# Fitting a nanobody to a rickettsial transglycosylase domain

This site posed a problem of mixed chemistry. Exposed aromatic and aliphatic side chains lay along its helices, interleaved with glutamines and bordered by a cluster of carboxylates. A binder had to cover the greasy surface while compensating any polar group it took away from water. The target was a transglycosylase SLT domain-containing protein from Rickettsieae, and the binder was a 115-residue nanobody.

Target sequence: MPQLIQKIEKEHEIPSGLLAAIASVESGLKPYAIGVSGKSVKASSKEEAKQIIKQYLAKGITNIDIGIMQINWRWHAKEFDQDLDDMLNPLQNIMYAAQLLKSLHEKHQSWQKAVRYYHSAKDEHHRKYSKAVLVSWLKQN

Starting nanobody: QLQLVESGGGLVQAGGSMRLSCAASRNVRKYEMGWHRQAPGKQRELVAKIYYGFAEYADSVKGRFTISRDNTKNTVYLQMNSLKVEDTAVYYCAAFGYDGTADYWGQGTQVTVSS

In silico complex, binder last:
């Protein structure tokens, strides 16, 4: 997992360790992590995670963060053709997050701002999130 | 094994438009797909690439070329508008995987822009 993230960082010209720091803060590097409206929900397998997500979606709840990089369903499911297997797949989840982070950097011309906006614009805890990512990044370097 | 076959190339007058297609032998949603080109005597260069909804373009084609994909047809497109003589090249479709598999390349299609 760490070597995969490092390869993706290099190929997308993301600062070494930054994507890994986000993964650590978002999910603790857990590939099938689920967040529902900001609260962690335990899943012990990909198939259990899919069933949990489907159950929340059936209730009309769409603010669901999926996988190791916590990709939000409401904002991003269309890009995956609403395919939960792909959204939960660690490689695809990390690759998508890398592209999202790169696009945010291109928009804001700042990695600090890119990290801030990576975690949903609606989250009033942007400074706390950015500090946690920075601390995690410094520990890796 | 993934196979890529380009089509749509040919002769076009400057200022004209052309659309290239790249048919893949299987689903390519997971790959970073791209178009590269090689003019006579020059190195192969990136023209455009796409991964999910994220597209990127070489500065020389921004605003004139559009990359797109249709996952239901396993096909990637390059729409080329306002063509210039400098766009004359062999255009290659490419797929780049991050799961340890080799990169895949098509055979290329010739685009010739006449003045």
């Amino acid at each position: 997992m760490p070597q995969l993230i490092q390869k993706i960082e290099k190929e997308h010209e993301i600062p070494s360790g930054l994507l890994a720091a986000i993964a650590s803060v978002e999910s603790g590097l857990k590939p099938y992590a689920i967040g529902v409206s900001g609260k962690s929900v335990k899943a012990s397998s990909k198939e259990e995670a899919k069933q949990i997500i489907k159950q929340y979606l059936a209730k009309g709840i769409t603010n669901i963060d999926i996988g190791i990089m916590q990709i939000n369903w409401r904002w991003h499911a269309k890009e995956f053709d609403q395919d939960l297997d792909d959204m939960l797949n660690p490689l695809q989840n990390i690759m998508y997050a890398a592209q999202l982070l790169k696009s945010l950097h291109e928009k804001h011309q700042s990695w600090q701002k890119a990290v801030r906006y990576y975690h949903s614009a609606k989250d009033e805890h942007h400074r706390k999130y950015s500090k946690a990512v920075l601390v995690s990044w410094l520990k890796q370097n | 094994q993934l196979q890529l076959v380009e089509s749509g190339g040919g002769l076009v007058q400057a200022g004209g438009s052309m659309r290239l297609s790249c048919a893949a032998s299987r689903n390519v949603r997971k790959y970073e797909m791209g178009w590269h080109r090689q003019a006579p005597g020059k190195q192969r260069e990136l023209v455009a690439k796409i991964y999910y909804g994220f597209a990127e373009y070489a500065d020389s084609v921004k605003g004139r070329f559009t990359i797109s994909r249709d996952n239901t047809k396993n096909t990637v497109y390059l729409q080329m508008n306002s063509l210039k003589v400098e766009d004359t090249a062999v255009y290659y479709c490419a797929a780049f995987g991050y799961d340890g598999t080799a990169d895949y390349w098509g055979q290329g299609t010739q685009v010739t822009v006449s003045s």

All structures and shifts in binding were predicted by computation, and none was checked experimentally. Residues are numbered sequentially along each chain, without an antibody numbering scheme. Each variant was made from the best design so far, called the parent.

In the starting model, CDR1 faced the target's acidic cluster through R29. CDR2 laid Y51, Y52 and F54 against the helical surface, with binder E56 forming a salt bridge to target K102. From CDR3, Y98 and D99 reached the area around target L91 and M95.

## 1. K30W and Y52H

In the parent, binder K30 rested against target Q92, while binder Y52 lay against E79, F80 and Y96 and hydrogen-bonded to Q92. Relative to the parent, K30W with Y52H weakened the predicted association.

The variant could not be placed reliably, so its contacts were unknown. Histidine may have covered the aromatic patch poorly, or tryptophan may have been too bulky at position 30.

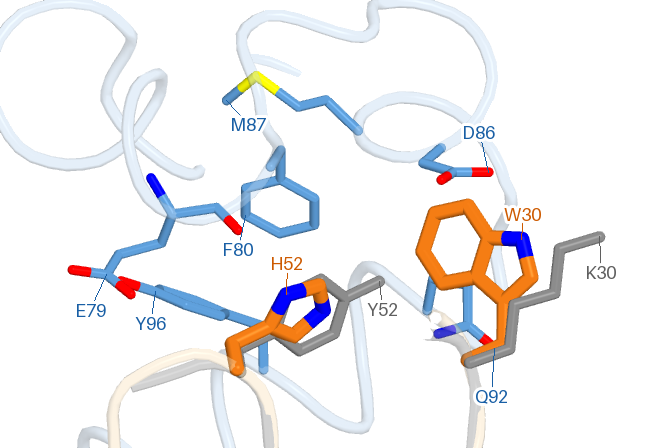
K30W and Y52H are overlaid on the parent's pose, with old side chains in gray, new ones in orange, and target residues including E79, F80, Q92 and Y96 in blue. Dashes in these pictures mark polar contacts in a single prediction; the text counts only contacts that most of the models share.

## 2. E32L and Y52N

These changes replaced binder E32, which hydrogen-bonded to target Q99, and the Y52 ring that met target F80 and Y96. In the prediction, the variant looked like a worse binder than the parent.

No dependable pose emerged. Asparagine offers little nonpolar surface and a leucine side chain cannot hydrogen-bond, so either change could have been costly.

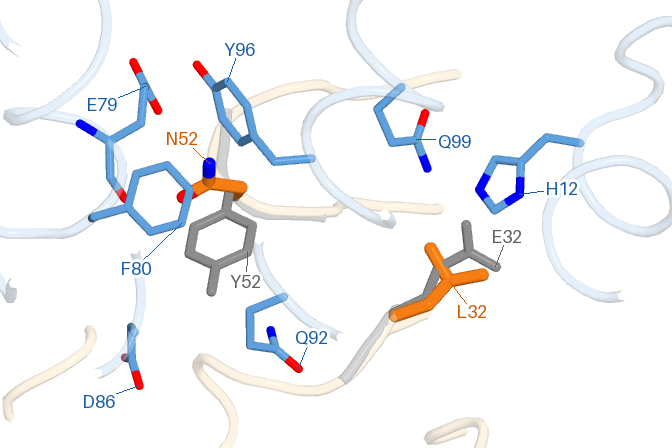
E32L and Y52N are overlaid on the parent's pose near target H12, F80, Y96 and Q99.

## 3. Y51T and Y52F

Binder Y51 hydrogen-bonded to target Q92 and leaned on M95 and Q99, while its neighbor Y52 also bonded to Q92. Computed affinity after Y51T and Y52F stood below that of the parent.

The binding geometry was uncertain. A small polar threonine may have suited the surface at target M95 poorly, but the effects of the two changes could not be separated.

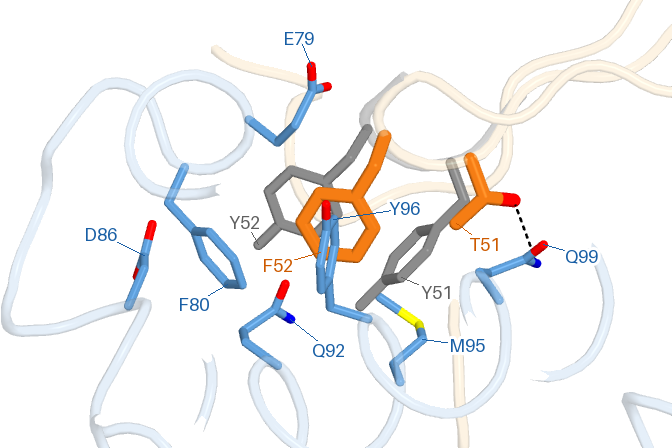
Y51T and Y52F are shown with target F80, Q92, M95, Y96 and Q99.

## 4. K30R and Y51T

Here the same threonine was paired with arginine in place of binder K30, altering two residues that touched target Q92. As a result of K30R and Y51T, predicted affinity decreased, and the starting design remained the parent.

Again there were no trustworthy contacts to inspect. Both variants carrying T51 had now lost ground, which cast suspicion on it without isolating it.

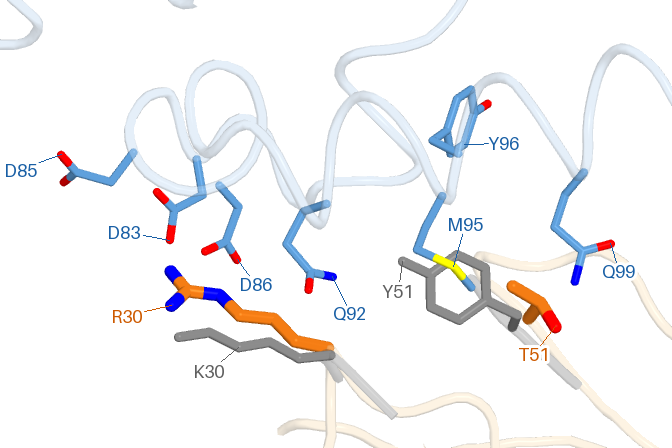
K30R and Y51T are superimposed on the parent's pose beside target D86, Q92, M95 and Q99.

## 5. K30R and G53S

Binder K30 lay against target Q92, and binder G53 held target E79 through a backbone hydrogen bond. Together, K30R and G53S were predicted to favor complex formation, and both were carried forward.

R30 kept the Q92 contact and added packing and a salt bridge with target D86, while S53 hydrogen-bonded to E79. Farther away, binder Y98 left target E11 and picked up L4 and K7. Both new side chains suit carboxylates, so better pairing with the acidic border was a plausible reason, though neither could take sole credit.

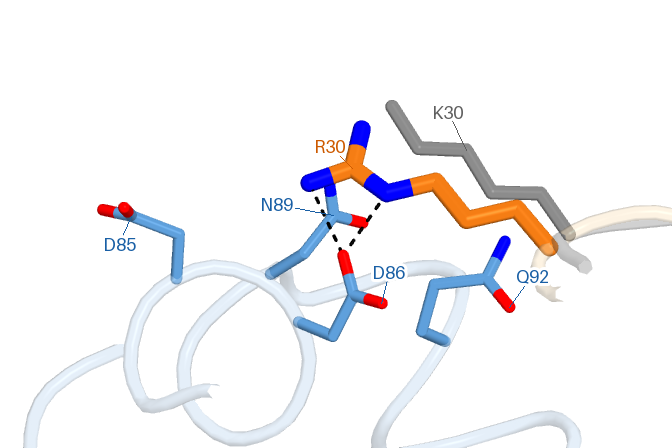
K30R is shown with target D85, D86, N89 and Q92.

## 6. R29K and Y51V

In the new parent, binder R29 formed salt bridges with target D81, D83 and D86, lay against F80 and hydrogen-bonded to its backbone. Binder Y51 bonded to Q92 and touched M95, Y96 and Q99. After R29K and Y51V, the nanobody was expected to bind far more loosely.

The model gave no settled pose. Lysine preserves the charge but lacks arginine's broad array of hydrogen-bond donors, so it may have been unable to span the aspartates. The valine's share in the loss was unresolved.

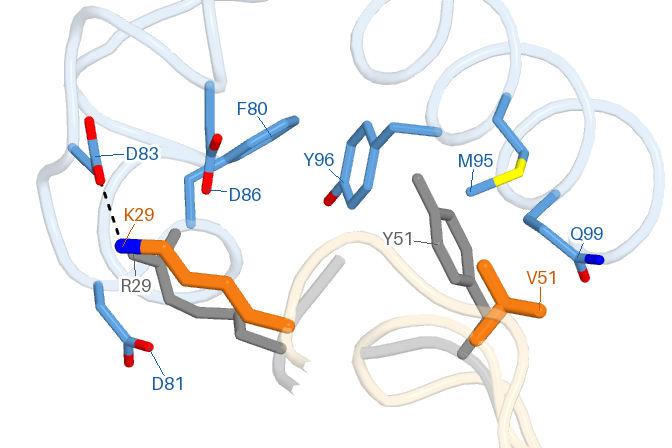
R29K and Y51V are shown with target D81, D83, D86, M95 and Q99.

## 7. Y51N and Y98V

This variant removed two binder rings: Y51, over target M95, Y96 and Q99, and Y98, against target L4, K7 and L91. Relative to the parent, Y51N with Y98V greatly weakened the modelled association.

Its placement was unreliable. Shrinking both side chains, and making one an amide, may have left too much nonpolar surface uncovered.

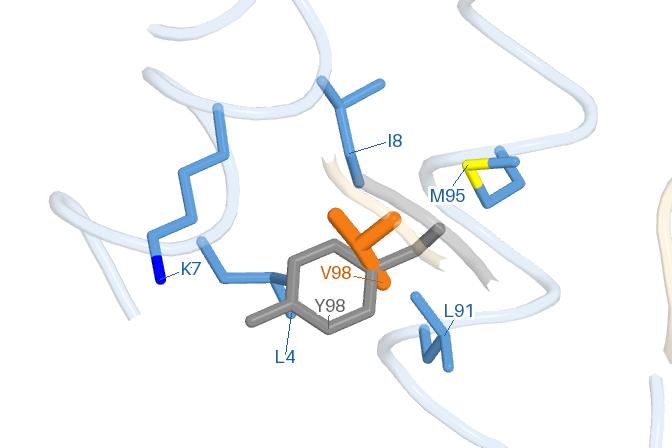
Y98V is shown among target L4, K7, I8, L91 and M95.

## 8. Y51V and Y52F

Binder Y51 still hydrogen-bonded to target Q92, whereas Y52 in this parent simply nestled against E79, F80 and Y96. The variant with Y51V and Y52F looked like a better binder in the calculation, and it became the parent.

V51 touched target M95 and Q99, and F52 kept the old ring's neighbors while adding M95. Binder Y98 exchanged target L4 and K7 for Q92, and binder D99 gained a backbone hydrogen bond with K7.

The bond from position 51 to Q92 was therefore dispensable here, and a compact hydrophobic pair probably fitted better around the methionine. Variant 3 had threonine where this one had the similarly shaped valine, hinting that polarity mattered, although their parents differed. The result also made R29K the likelier culprit in variant 6.

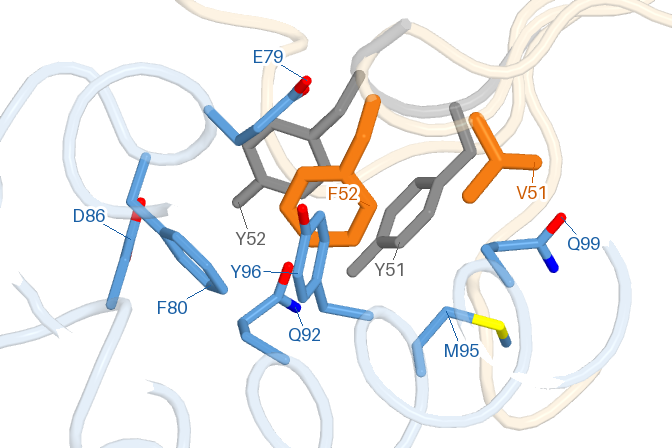
Y51V and Y52F are shown with target F80, Q92, M95, Y96 and Q99.

## 9. G97A and Y98F

Binder G97 had no persistent contact with the target, while Y98 lay across target L91, Q92 and M95. Predicted affinity after G97A and Y98F stood above that of the parent, so both changes were kept.

A97 likewise made no lasting contact, and F98 had the same partners as the tyrosine, so the contacts did not explain the gain. Removing the hydroxyl may have made the ring cheaper to bury, and alanine may have stiffened the loop.

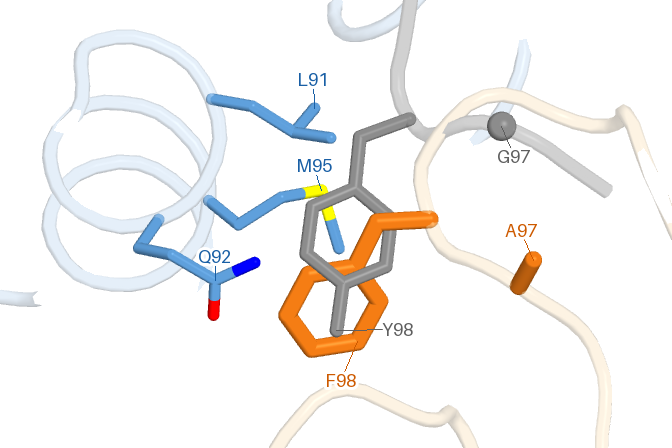
G97A and Y98F are shown beside target L91, Q92 and M95.

## 10. G100S and T101D

Binder G100 only grazed target K7, and T101 had no regular partner on the target. As a result of G100S and T101D, computed affinity fell sharply.

Neither new side chain engaged the target steadily, but neighboring binder D99 lost both its backbone hydrogen bond with K7 and its contact with L91. This suggested an indirect effect on CDR3. Glycine may have permitted a turn that serine resisted, or the added negative charge may have displaced the loop.

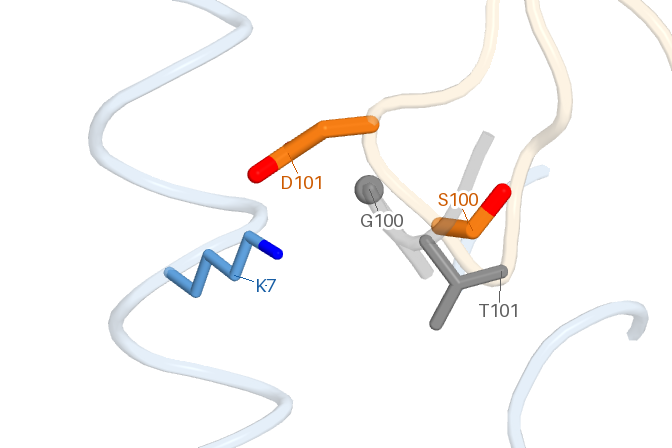
G100S and T101D are shown with target K7.

## 11. R29V and F54E

Binder R29 rested on target F80 and paired with D81, D83 and D86, while binder F54 covered Y96, Q99, L100 and S103. R29V with F54E was predicted to strongly disfavor complex formation.

No credible pose was obtained. Valine cannot form salt bridges, and glutamate would bring charge onto a partly hydrophobic surface, so both changes could have contributed.

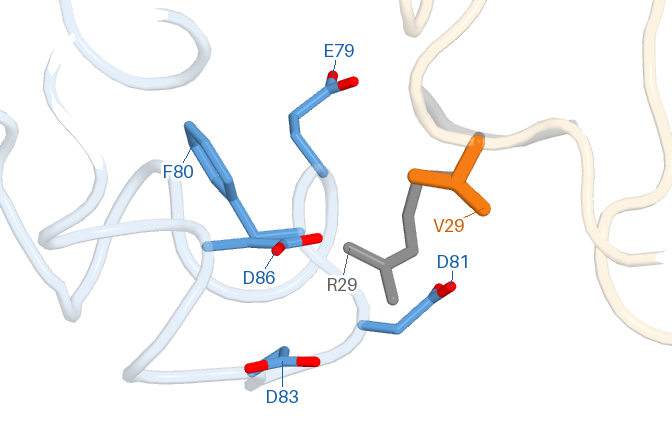
R29V is overlaid on the parent's pose near target F80, D81, D83 and D86.

## 12. S53T and F54V

Binder S53 held target E79 through backbone and side-chain hydrogen bonds, next to F54 on the target's Y96 and L100 patch. After S53T and F54V, the nanobody was expected to bind much more loosely.

The new contacts could not be assigned. Valine is hydrophobic but may have been too short to replace the ring, and adjacent β-branched residues could also have strained the CDR2 turn.

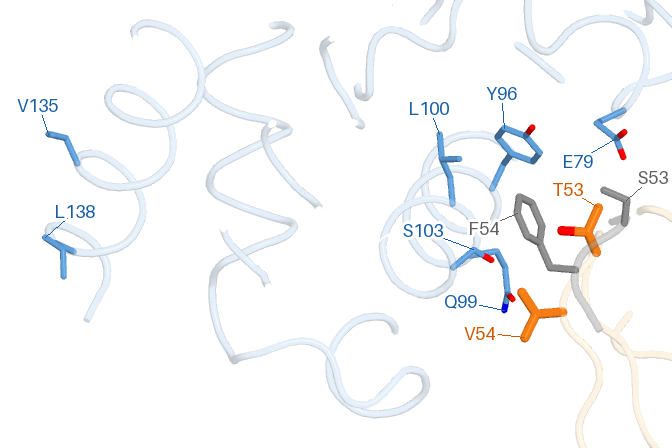
S53T and F54V are shown with target E79, Y96, Q99, L100 and S103.

## 13. R29F and F98S

These changes replaced binder R29 at the target's aspartate cluster and binder F98 on target L91, Q92 and M95. Relative to the parent, R29F with F98S severely weakened the computed association.

The pose was indeterminate. Phenylalanine might still have met target F80 but could not balance the carboxylates, and serine probably gave up much of the nonpolar packing in CDR3.

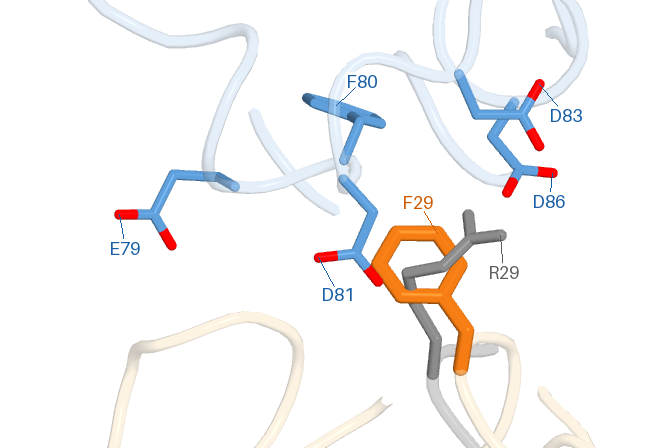
R29F is shown with target E79, F80, D81, D83 and D86.

## 14. F98Y and T101E

Binder F98 sat against target L91, Q92 and M95, whereas T101 made no sustained contact. In the model, the variant with F98Y and T101E looked like a worse binder than the parent.

Y98 touched target E11, L91 and M95, but not Q92. Binder R29 gained a hydrogen bond to the backbone of target F80, while binder D99 lost its bond with K7. That bond had now disappeared in both variants with an acid at position 101, so the charge may have disturbed the loop, although the restored hydroxyl could also have mattered.

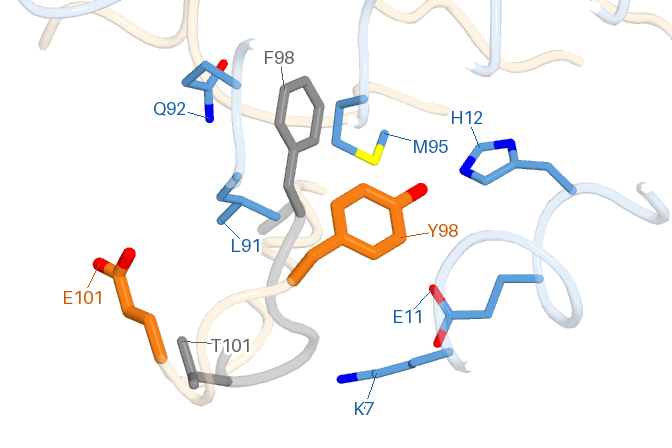
F98Y and T101E are shown with target K7, E11, L91, Q92 and M95.

## 15. E32Y and S53R

In this parent, binder E32 merely brushed target H12, and S53 hydrogen-bonded to target E79. Predicted affinity after E32Y and S53R stood below that of the parent.

Y32 reached target M95. R53 lay against E79 and kept the backbone bond, but lost the side-chain bond and formed no salt bridge. Binder R29 shifted its packing from target F80 to D83, and binder D99 lost its hold on K7 and L91. The larger side chains may have nudged the whole binder, costing more than their new contacts returned.

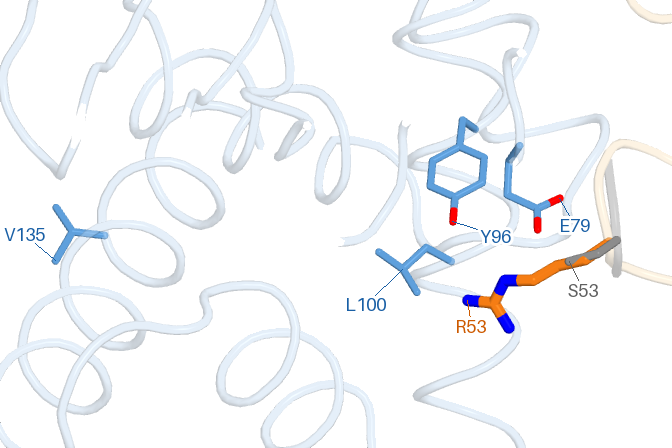
S53R is shown with target E79, Y96, L100 and V135.

## The best design and what the site favored

Variant 9 was the best design, with predicted binding far better than at the start. It carried K30R, Y51V, Y52F, G53S, G97A and Y98F, and its interface was modelled with confidence.

Final nanobody: QLQLVESGGGLVQAGGSMRLSCAASRNVRRYEMGWHRQAPGKQRELVAKIVFSFAEYADSVKGRFTISRDNTKNTVYLQMNSLKVEDTAVYYCAAFAFDGTADYWGQGTQVTVSS

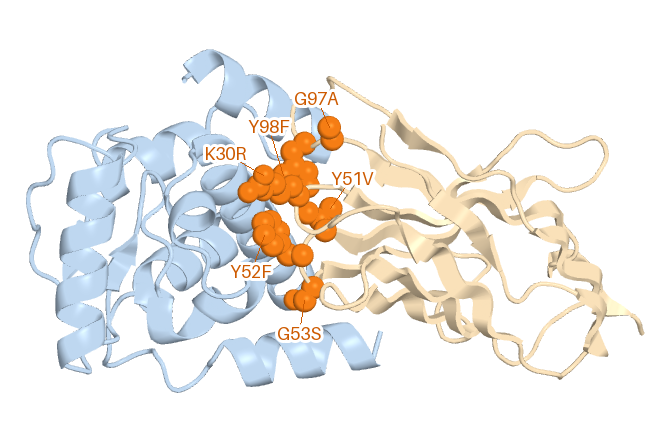
The final complex is shown with the target in pale blue, the binder in pale orange, and side chains that differ from the start as orange spheres.

At the acidic border, the predictions favored arginines at binder positions 29 and 30, the first spanning target D81, D83 and D86 and the second reinforcing D86. A small hydrogen-bond donor, serine, suited position 53 opposite target E79. Binder E56 retained its salt bridge with target K102, though it was never varied.

On the helical surface, they favored hydrophobic side chains without hydroxyls. Valine at binder position 51 met target Q99, and phenylalanines at 52, 54 and 98 covered the patch formed by target F80, L91, M95, Y96 and L100. Alanine at 97 accompanied the last of these rings.

Because changes came in pairs, the warnings about individual positions remained inferences. The predictions argued against replacing binder R29, putting small polar residues at 51, giving up the six-membered rings at 52, 54 or 98, and adding bulk at 32 and 53 together. They also favored keeping G100 and an uncharged T101, which made little contact themselves but may have helped hold binder D99 against target K7 and L91.